# Changes at an antibody interface on the KEOPS subunit TPRKB

## The target and its site

The target is TPRKB, a subunit of the EKC/KEOPS complex, from the barnacle *Amphibalanus amphitrite*; the sequence shown may be one domain of it. KEOPS takes part in a conserved modification of transfer RNA.

Target sequence: MPEPVETTELRVGEEDIPVYIMTFKDVKNVKELKPMLMDGRINAALVSAKKIVSPFQLLVATNIALHNQLDGTMKTKNINSEIIFSLSPGKQISEAFRSFGAGPGDTAVAAVAVSDRSRLEPLCQALQGTAVPPEQLAQLADEQAVIKQYAVTEQELIVGTLEQAVVSRIASRCAT

The binder is an antibody Fv with a heavy chain (HC) and a light chain (LC). Residues are numbered sequentially along each chain as shown, not by an antibody scheme.

Starting design, HC then LC: VH: EVQLQESGPSLVKPSQTLSLTCSVTGDSITDGFWSWIRKFPGNKLEYMGYIDFDGDTYYHPSLKSRISITRDTSKNQYYLQLNSVTTEDTATYYCARNYASYWGQGTSVTVSS VL: DIVLTQSPATLSVTPGDSVSLSCRASQSAGSFFHWYQQKSHESPRLLIKYASTRESGIPSRFSGSGSGTDFTLSINSVETEDFGMYFCQQSIKALLTFGGGTKLEIK

Computed backbone of the complex, before any changes:
Amino acid sequence: MPEPVETTELRVGEEDIPVYIMTFKDVKNVKELKPMLMDGRINAALVSAKKIVSPFQLLVATNIALHNQLDGTMKTKNINSEIIFSLSPGKQISEAFRSFGAGPGDTAVAAVAVSDRSRLEPLCQALQGTAVPPEQLAQLADEQAVIKQYAVTEQELIVGTLEQAVVSRIASRCAT
Amino acid sequence: EVQLQESGPSLVKPSQTLSLTCSVTGDSITDGFWSWIRKFPGNKLEYMGYIDFDGDTYYHPSLKSRISITRDTSKNQYYLQLNSVTTEDTATYYCARNYASYWGQGTSVTVSS
Amino acid sequence: DIVLTQSPATLSVTPGDSVSLSCRASQSAGSFFHWYQQKSHESPRLLIKYASTRESGIPSRFSGSGSGTDFTLSINSVETEDFGMYFCQQSIKALLTFGGGTKLEIK
């Protein structure tokens, strides 16, 4: 059975850009991955699973990041950092990385690679953990942390899903 | 074009502290991570440790009790301190960028009474 | 710790010969594996990164292969400027380790 990789295409301008998502649990070495992400040994966005409720949440942020790249309006250095920034409802870059970037204490993470599936191969070689279907993100998330991070209201949870509320926050932050 | 240049004493007495400076130009030490590596007589290379972009450090387990790597971002420099040296610490010391994609020129240090 | 064992320790060749240098890792390094050259009185220079990718400016006579635990650096038609020390390195773990080196010398 191949690695559990979710593949989706996003329409960005006149191009269809493939996006590849993996999810990992029981991860033991996020601290060691941090320098590898920064020096380019790993060319993917690595996100804490704590505040990610679905692959769709990641796709919405990735879509924003890809359009910012196309338009020349990115706030961060590269597409991977822009994906992480775009997950945040706030506008502070350092807070977005602290809140959503994979950190040393995380044992569950999601990875996003754009354009080239082979960008996930170095991550799979270096990461010490278990790849799981990205559908498991909902079970890996800390729902209370998500509710707090996105300021989701009780009424929103009565009339809709947590995912719907989160995606609404991500999609509406773009007024800058 | 990143350039790294080591500086410090070439002779240190046993039991003293070895202190070296790496001066970096062409890149900011807040980007990536920055390493110290030494080469012993006989051509054995030893990775001593790094300081990363957040200022967090990693040290070789055998050196952990006596090594310190620090930085001054305003000077774009990072530093090695190695306490309680012995003649076995005689080596050429290199600073290096990342997983050693770039190396400084190296500085020879002899530990002798 | 990942121990890297290089062989041979010394390789004596005539310019124009083709050679292969071996490095074996005690645990898988995947493709996070690099080769360095150090000539006399110089600093080490990166030749091959990620097992098989030549660093910019490195002549095409240098090539790398392998993955996991067995890695090879090949030099086709050794030139006089190629003599010196060659080191392998893994970068899959925080503790980066080097092989003991192979000395390439003129026969």
């Amino acid at each position: 059975m191949p690695e559990p990789v979710e593949t989706t295409e996003l329409r960005v301008g006149e191009e269809d850009i493939p996006v590849y998502i993996m999810t990992f649990k029981d991860v033991k070495n996020v601290k060691e991955l941090k320098p590898m992400l920064m020096d380019g040994r790993i060319n993917a966005a690595l996100v804490s699973a704590k505040k990610i409720v679905s692959p769709f949440q990641l796709l919405v942020a990735t879509n924003i990041a890809l359009h910012n790249q196309l338009d020349g309006t990115m706030k961060t250095k590269n597409i991977n950092s822009e994906i992480i920034f775009s997950l945040s409802p706030g506008k502070q870059i350092s807070e977005a990385f602290r809140s959503f970037g994979a950190g040393p204490g995380d044992t569950a993470v999601a990875a996003v690679a754009v354009s080239d599936r082979s960008r996930l191969e170095p991550l799979c070689q270096a990461l010490q953990g278990t790849a799981v279907p990205p559908e498991q993100l909902a079970q890996l998330a800390d729902e209370q942390a998500v509710i707090k991070q996105y300021a989701v209201t009780e009424q929103e949870l009565i009339v809709g899903t947590l995912e719907q509320a989160v995606v609404s926050r991500i999609a509406s932050r773009c007024a800058t | 074009e990143v350039q790294l240049q080591e500086s410090g004493p070439s002779l240190v007495k046993p039991s003293q502290t070895l202190s070296l400076t790496c001066s970096v130009t062409g890149d900011s030490i807040t980007d990536g991570f920055w390493s110290w590596i030494r080469k012993f007589p006989g051509n054995k290379l030893e990775y001593m440790g790094y300081i990363d972009f957040d200022g967090d450090t990693y040290y070789h387990p055998s050196l952990k009790s006596r090594i310190s790597i620090t930085r001054d971002t305003s000077k774009n420099q990072y530093y090695l301190q190695l306490n309680s040296v012995t003649t076995e610490d005689t080596a050429t010391y290199y600073c290096a960028r990342n997983y050693a994609s770039y190396w400084g020129q190296g500085t020879s240090v002899t530990v002798s009474s | 710790d990942i121990v890297l064992t290089q062989s041979p320790a010394t390789l004596s060749v005539t310019p124009g010969d083709s050679v292969s240098l071996s490095c074996r890792a005690s645990q898988s390094a995947g493709s996070f594996f690099h080769w360095y050259q150090q000539k006399s009185h110089e600093s080490p220079r990166l030749l091959i990164k990620y097992a098989s990718t030549r660093e910019s400016g490195i002549p095409s006579r240098f090539s790398g292969s392998g993955s996991g635990t067995d890695f090879t650096l090949s030099i086709n038609s050794v030139e006089t400027e190629d003599f010196g020390m060659y080191f392998c390195q893994q970068s899959i773990k925080a503790l980066l380790t080097f092989g003991g080196g192979t000395k390439l010398e003129i026969k």

Every structure and every outcome here is computed; no binding has been measured, so the rankings are predictions.

The site is mostly helical and mixed in character. Target Lys31, Lys34, Arg41 and Lys77 supply positive charge, and target Glu32 and Asp39 supply negative charge. Target Pro35, Met36, Met38, Pro122 and Ala126 form nonpolar patches, with target Gln125 and Gln128 at the edge. In the starting model, HC Asp52, Asp54 and Asp56 form salt bridges with target Lys34, and HC Asp31 forms one with target Lys77. LC Phe32 lies across a largely nonpolar stretch from target Met36 to Ala126. Each mutant below is compared with the incumbent, the best design so far, which at first is the starting design.

## CDR-L2, CDR-L3 and CDR-H3

The first mutant changes LC Thr53 to Glu, in CDR-L2, and scores below the incumbent. Thr53 has no steady contact with the target, and the model does not place Glu53 reliably. The contacts therefore do not explain the drop; perhaps the added negative charge simply finds no partner here. The incumbent stays.

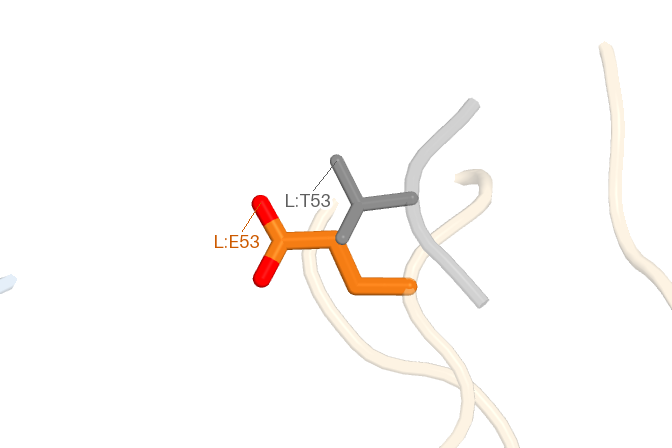
LC Thr53 to Glu, with the old side chain in gray and the new one in orange; no target residue is close enough to be drawn. Here and below, any dashes link polar atoms that lie close in one sampled model; the discussion ignores those that don't recur across predictions.

Next comes LC Ser91 to Arg, in CDR-L3, and it too falls behind in the prediction. In the incumbent, Ser91 packs against target Arg41 and its backbone hydrogen-bonds to that same residue. The modelled position of Arg91 is too uncertain to read contacts from. A likely reason for the loss is charge, since the change sets one arginine near another. The starting design remains the incumbent.

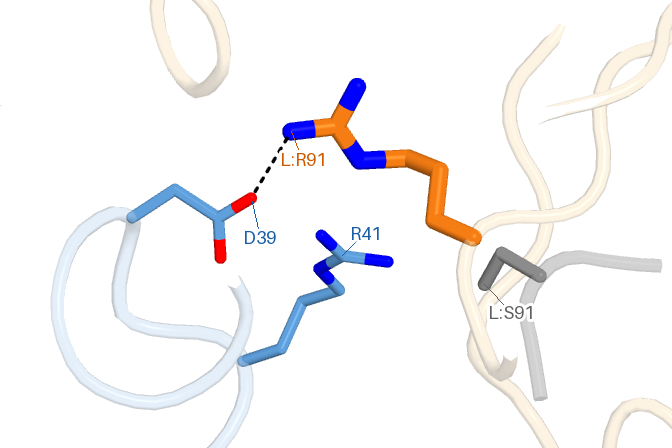
LC Ser91 to Arg, shown with target Asp39 and Arg41.

On the heavy chain, the change is Asn98 to Ile, in CDR-H3, and the modelled interaction gets weaker. Asn98 rests against target Asp39, a charged residue. Isoleucine cannot offer the polar group that asparagine does, which may be why it suits this spot less well, although its pose is not settled. The change is dropped.

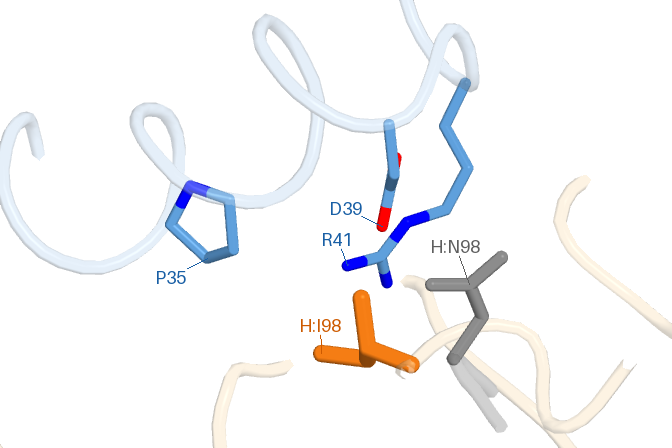
HC Asn98 to Ile, shown with target Pro35, Asp39 and Arg41.

LC Ile92 to Arg, back in CDR-L3, is also expected to hurt. Ile92 sits against target Ala126, a small nonpolar contact. Arginine puts a charge where a greasy side chain had been, a plausible cost, and the model gives no dependable view of where it goes. The incumbent is unchanged.

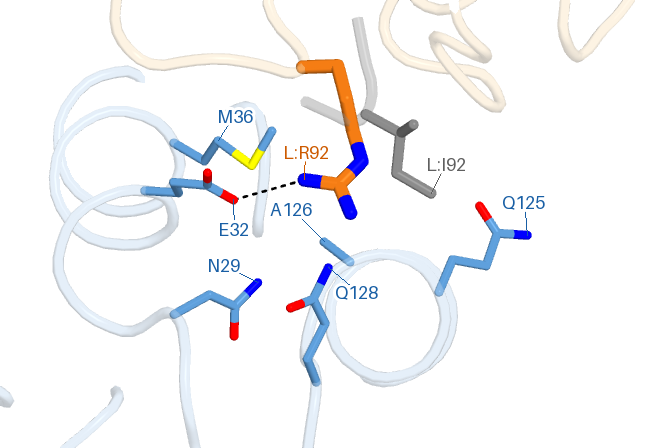
LC Ile92 to Arg, shown with target Asn29, Glu32, Met36, Gln125, Ala126 and Gln128.

In CDR-H3, HC Tyr99 to Glu gives a mutant that ranks below the incumbent. Tyr99 packs its ring on target Arg41. Glutamate has the charge to attract an arginine, yet no reliable salt bridge appears in the model. The inference is that the broad aromatic surface matters more here than an opposite charge. Tyr99 is kept.

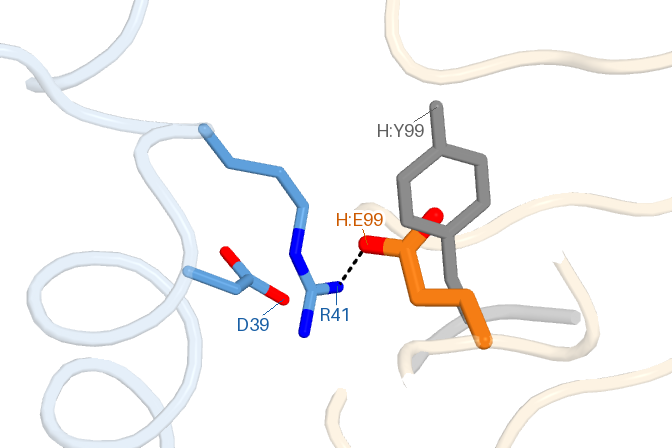
HC Tyr99 to Glu, shown with target Asp39 and Arg41.

## The tip of CDR-L3

LC Lys93 to Ser is a predicted loss. Lys93 makes only a loose approach to target Gln128, so there is little contact to lose, and Ser93 has no trustworthy placement. Serine is shorter and uncharged, and the loss of reach and positive charge may be what counts. Lysine stays in the incumbent.

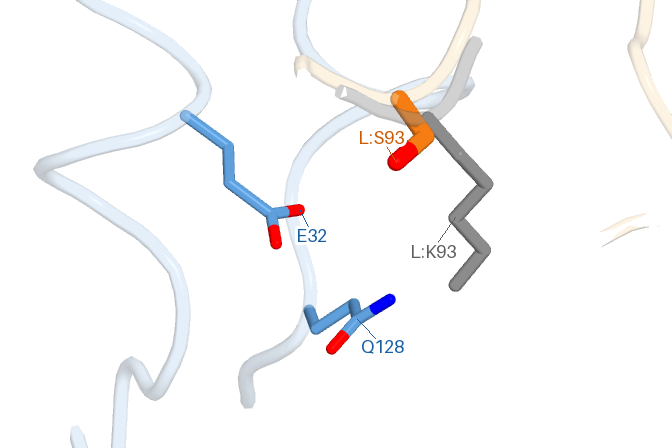
LC Lys93 to Ser, shown with target Glu32 and Gln128.

A second change at LC Ile92, this time to Pro, scores below the incumbent as well. Proline keeps the position nonpolar, so polarity cannot be the whole story at this residue. Its rigid ring has a different shape from isoleucine's branched chain and may fit less well against target Ala126, but the modelled pose is uncertain. Ile92 is retained.

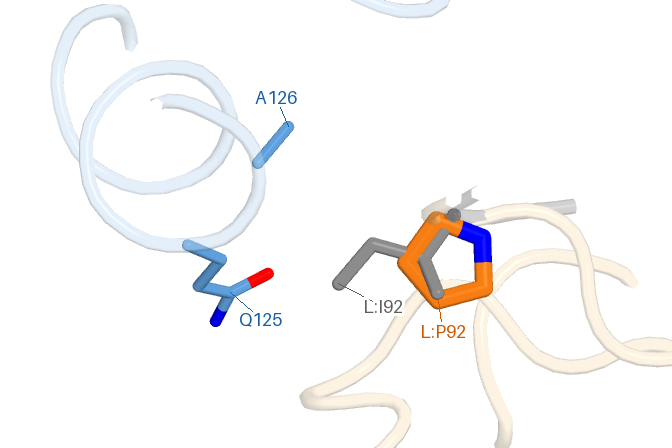
LC Ile92 to Pro, with the mutant laid onto the earlier design's pose beside target Gln125 and Ala126.

LC Lys93 to Arg comes out far ahead in the prediction. Where lysine only skirted target Gln128, Arg93 packs on both Gln128 and Glu32, forms a salt bridge with Glu32, and hydrogen-bonds through its side chain to the backbone of target Ala126. The neighboring LC Ala94 also gains a backbone hydrogen bond to Glu32. Both side chains are positive, so the gain probably reflects arginine's larger, flatter charged group, which can pack and hydrogen-bond at once. This mutant becomes the incumbent, and Arg93 is carried forward.

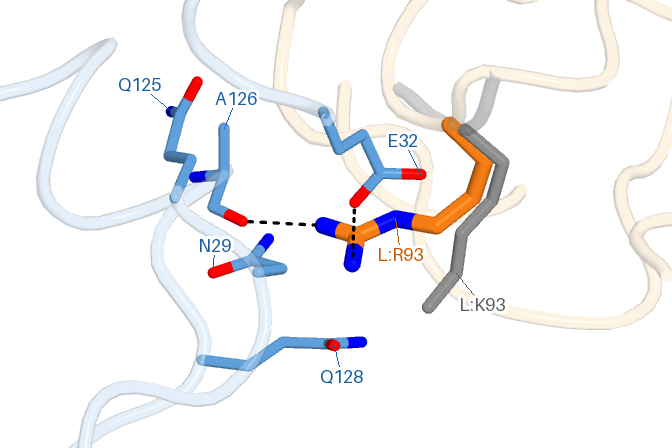
LC Lys93 to Arg, shown with target Asn29, Glu32, Gln125, Ala126 and Gln128.

## CDR-H1

HC Gly32 to Tyr is the next change, and the mutant scores below the new incumbent. Gly32 lies near target Met38 with hardly any contact. Tyr32, despite its size, finds no lasting contact with the target. The bulk probably brings a cost without a matching interaction. Glycine stays.

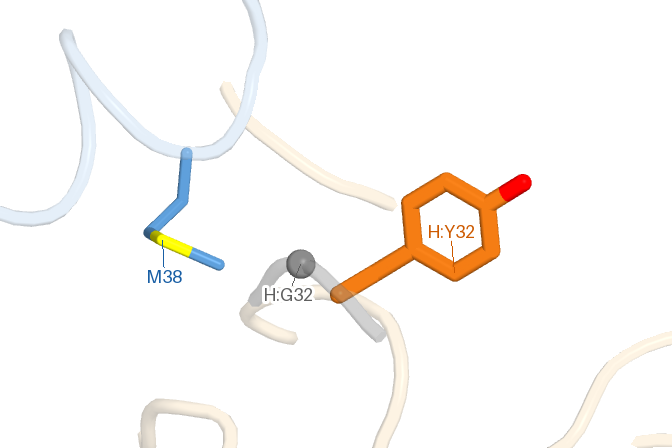
HC Gly32 to Tyr, shown with target Met38.

One residue along, HC Phe33 to Trp is a predicted gain. Phe33 packs on target Pro35 and Asp39. Trp33 keeps both contacts and adds side-chain hydrogen bonds to Asp39 and to the backbone of Pro35. Tryptophan is larger than phenylalanine and has a polar N–H in its ring, which likely lets it do both jobs. The rest of the interface shifts too: LC Ser31 gains a hydrogen bond to target Arg41, while HC Asn98 loses its packing on Asp39, HC Tyr99 its packing on Arg41, and LC Ser91 its backbone hydrogen bond to Arg41. On balance the prediction still favors the change, and Trp33 joins Arg93 in the incumbent.

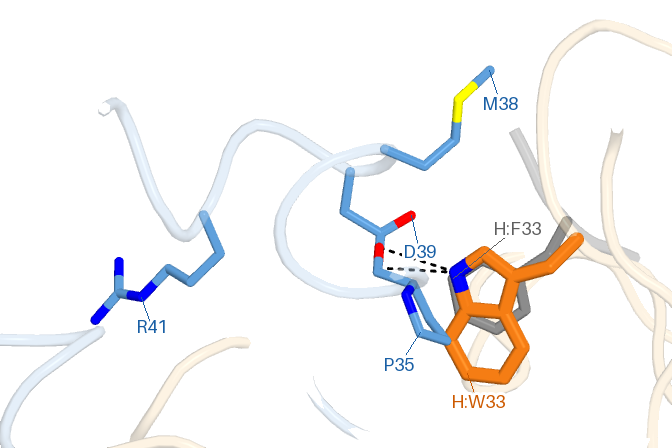
HC Phe33 to Trp, shown with target Pro35, Met38, Asp39 and Arg41.

With HC Asp31 to Arg, the modelled interaction gets much weaker. In this incumbent Asp31 only grazes target Met38 and Lys77, though in the starting model it forms a salt bridge with Lys77. Arg31 has no steady target contact. Reversing the charge near a lysine swaps possible attraction for repulsion, which fits the large drop. Elsewhere, LC Ser91 regains its backbone hydrogen bond to target Arg41 as LC Ser31 gives up its own bond there. Asp31 is kept.

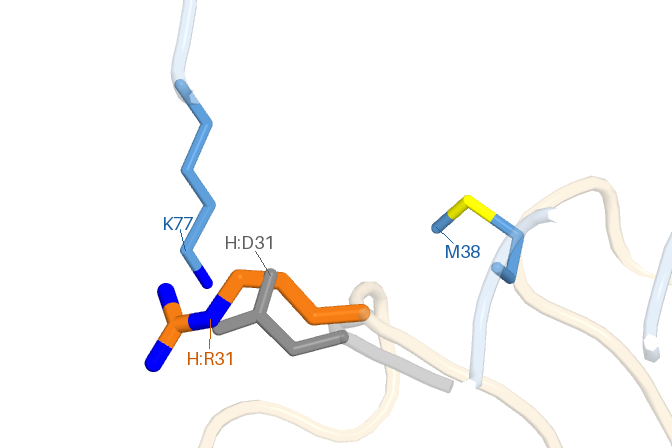
HC Asp31 to Arg, shown with target Met38 and Lys77.

## CDR-L3 and CDR-H2

LC Arg93 to His falls far behind the incumbent. Arg93 packs on target Glu32 and Gln128, and no dependable pose replaces it when histidine takes its place. Histidine is shorter and usually carries little positive charge, so it is a poorer partner for Glu32. Together with the serine and lysine versions, this suggests that position 93 needs both length and a firm positive charge. Arg93 remains.

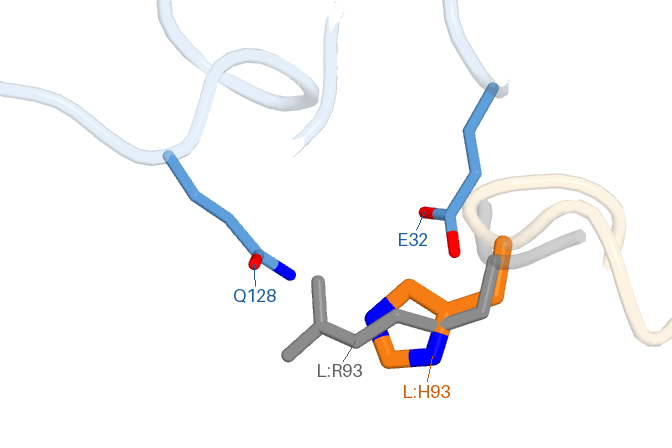
LC Arg93 to His, shown with target Glu32 and Gln128.

HC Tyr50 to Ile, in CDR-H2, is expected to hurt badly. Tyr50 packs on target Pro35, and Ile50 has no well-defined placement. Isoleucine is nonpolar but lacks an aromatic ring, a surface that commonly packs well on proline, and that may account for the fall. The incumbent keeps its tyrosine.

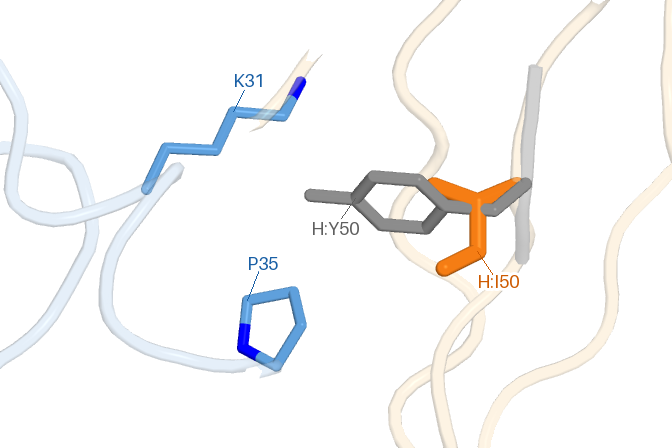
HC Tyr50 to Ile, with the mutant laid onto the earlier design's pose beside target Lys31 and Pro35.

A third change at LC Ile92, to Leu, scores far below the incumbent. This is surprising on contacts alone: Leu92 still packs on target Ala126 and adds packing on Gln125. Around it, HC Asn98 regains its packing on Asp39 and LC Ser91 its backbone bond to Arg41, while LC Ser31 loses its bond to Arg41 and LC Phe32 moves from Ala126 to Gln125. These mixed shifts do not explain so large a loss. The two side chains are equal in size and differ only in branching, so shape may matter. Ile92 stays.

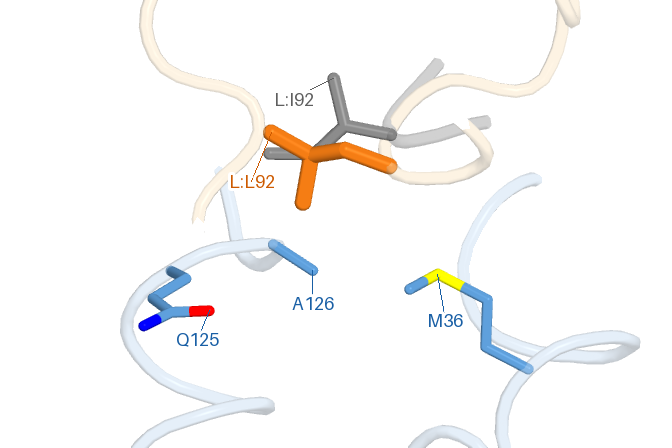
LC Ile92 to Leu, shown with target Met36, Gln125 and Ala126.

HC Tyr58 to Asp, again in CDR-H2, also comes out far behind. Tyr58 touches target Lys31 only lightly. Aspartate has the opposite charge to that lysine but makes no steady contact with it, perhaps because it is too short. The mutant also loses the packing of HC Tyr50 on Pro35, the backbone hydrogen bond from HC Thr57 to Lys31, and the LC Ser31 bond to Arg41. Gains by HC Asn98, HC Tyr99 and LC Phe32 do not make up for this in the ranking. Tyr58 is retained.

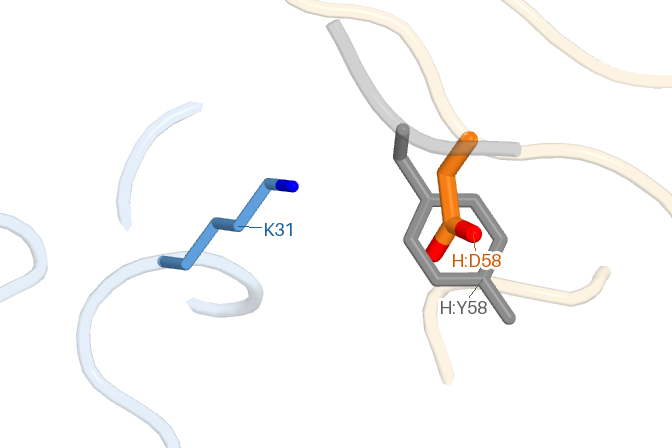
HC Tyr58 to Asp, shown with target Lys31.

## CDR-L1

LC Ser31 to Thr, in CDR-L1, scores above the incumbent. Ser31 hydrogen-bonds to target Arg41 and Gln125 through its side chain, and to Gln125 through its backbone as well. Thr31 keeps all of these and adds packing on Gln125. Threonine has the same hydroxyl as serine plus a methyl group, so the likely benefit is extra contact at no polar cost. Thr31 is carried forward.

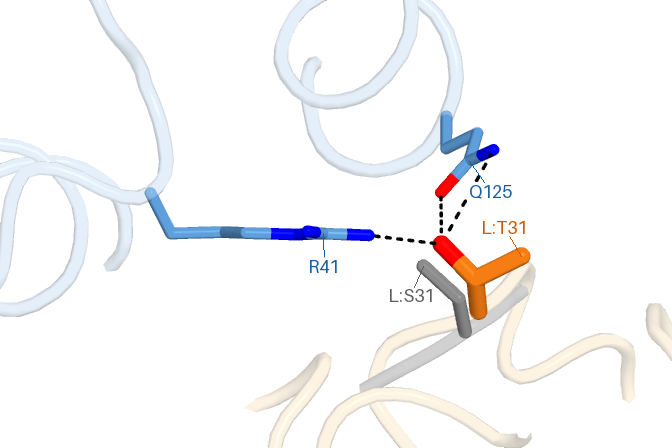
LC Ser31 to Thr, shown with target Arg41 and Gln125.

## What this target wants from a binder

The overall best design is this last mutant, which combines LC Lys93 to Arg, HC Phe33 to Trp and LC Ser31 to Thr. It is predicted to be far better than the starting design.

Final design, HC then LC: VH: EVQLQESGPSLVKPSQTLSLTCSVTGDSITDGWWSWIRKFPGNKLEYMGYIDFDGDTYYHPSLKSRISITRDTSKNQYYLQLNSVTTEDTATYYCARNYASYWGQGTSVTVSS VL: DIVLTQSPATLSVTPGDSVSLSCRASQSAGTFFHWYQQKSHESPRLLIKYASTRESGIPSRFSGSGSGTDFTLSINSVETEDFGMYFCQQSIRALLTFGGGTKLEIK

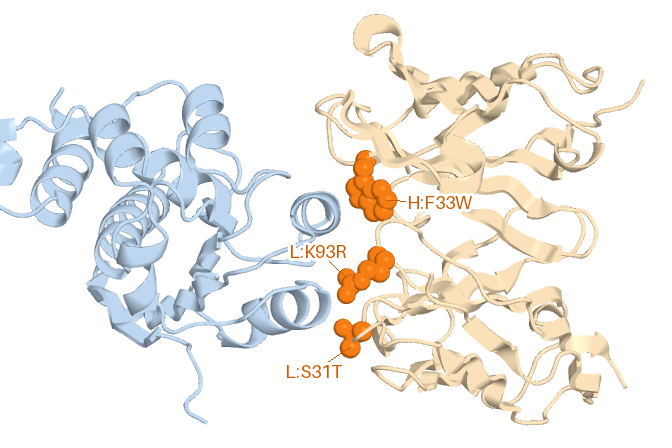
The whole final complex, with the target in pale blue, the binder in pale orange and the side chains that differ from the start as orange spheres.

The predictions favor matching each part of the site with its own chemistry. Target Glu32 and Gln128 call for a long, firmly positive side chain at LC 93: arginine ranks above lysine, while serine and histidine each fall below the residue they replace. Target Pro35 and Asp39 favor a large aromatic that can also hydrogen-bond at HC 33, and Pro35 favors a tyrosine at HC 50. At LC 31, a small hydroxyl side chain serves target Arg41 and Gln125, with threonine ahead of serine.

The lysines favor acidic partners. HC Asp52, Asp54 and Asp56 face target Lys34 in the final model, though none of them was varied, so their individual worth is untested. HC Asp31 pairs with Lys77, and reversing its charge is predicted to be costly. Negative charge is not a cure-all, however: HC Tyr58 to Asp near Lys31 and HC Tyr99 to Glu near Arg41 both lose ground.

Isoleucine at LC 92 is best left alone, since arginine, proline and leucine all rank lower, the last for reasons the contacts leave open. The predictions also advise against arginine at LC 91 beside Arg41, isoleucine at HC 98 beside Asp39, and bulk or charge at HC 32 and LC 53, where the new side chain gains no clear partner. Each of these four positions rests on a single change, so those lessons are tentative.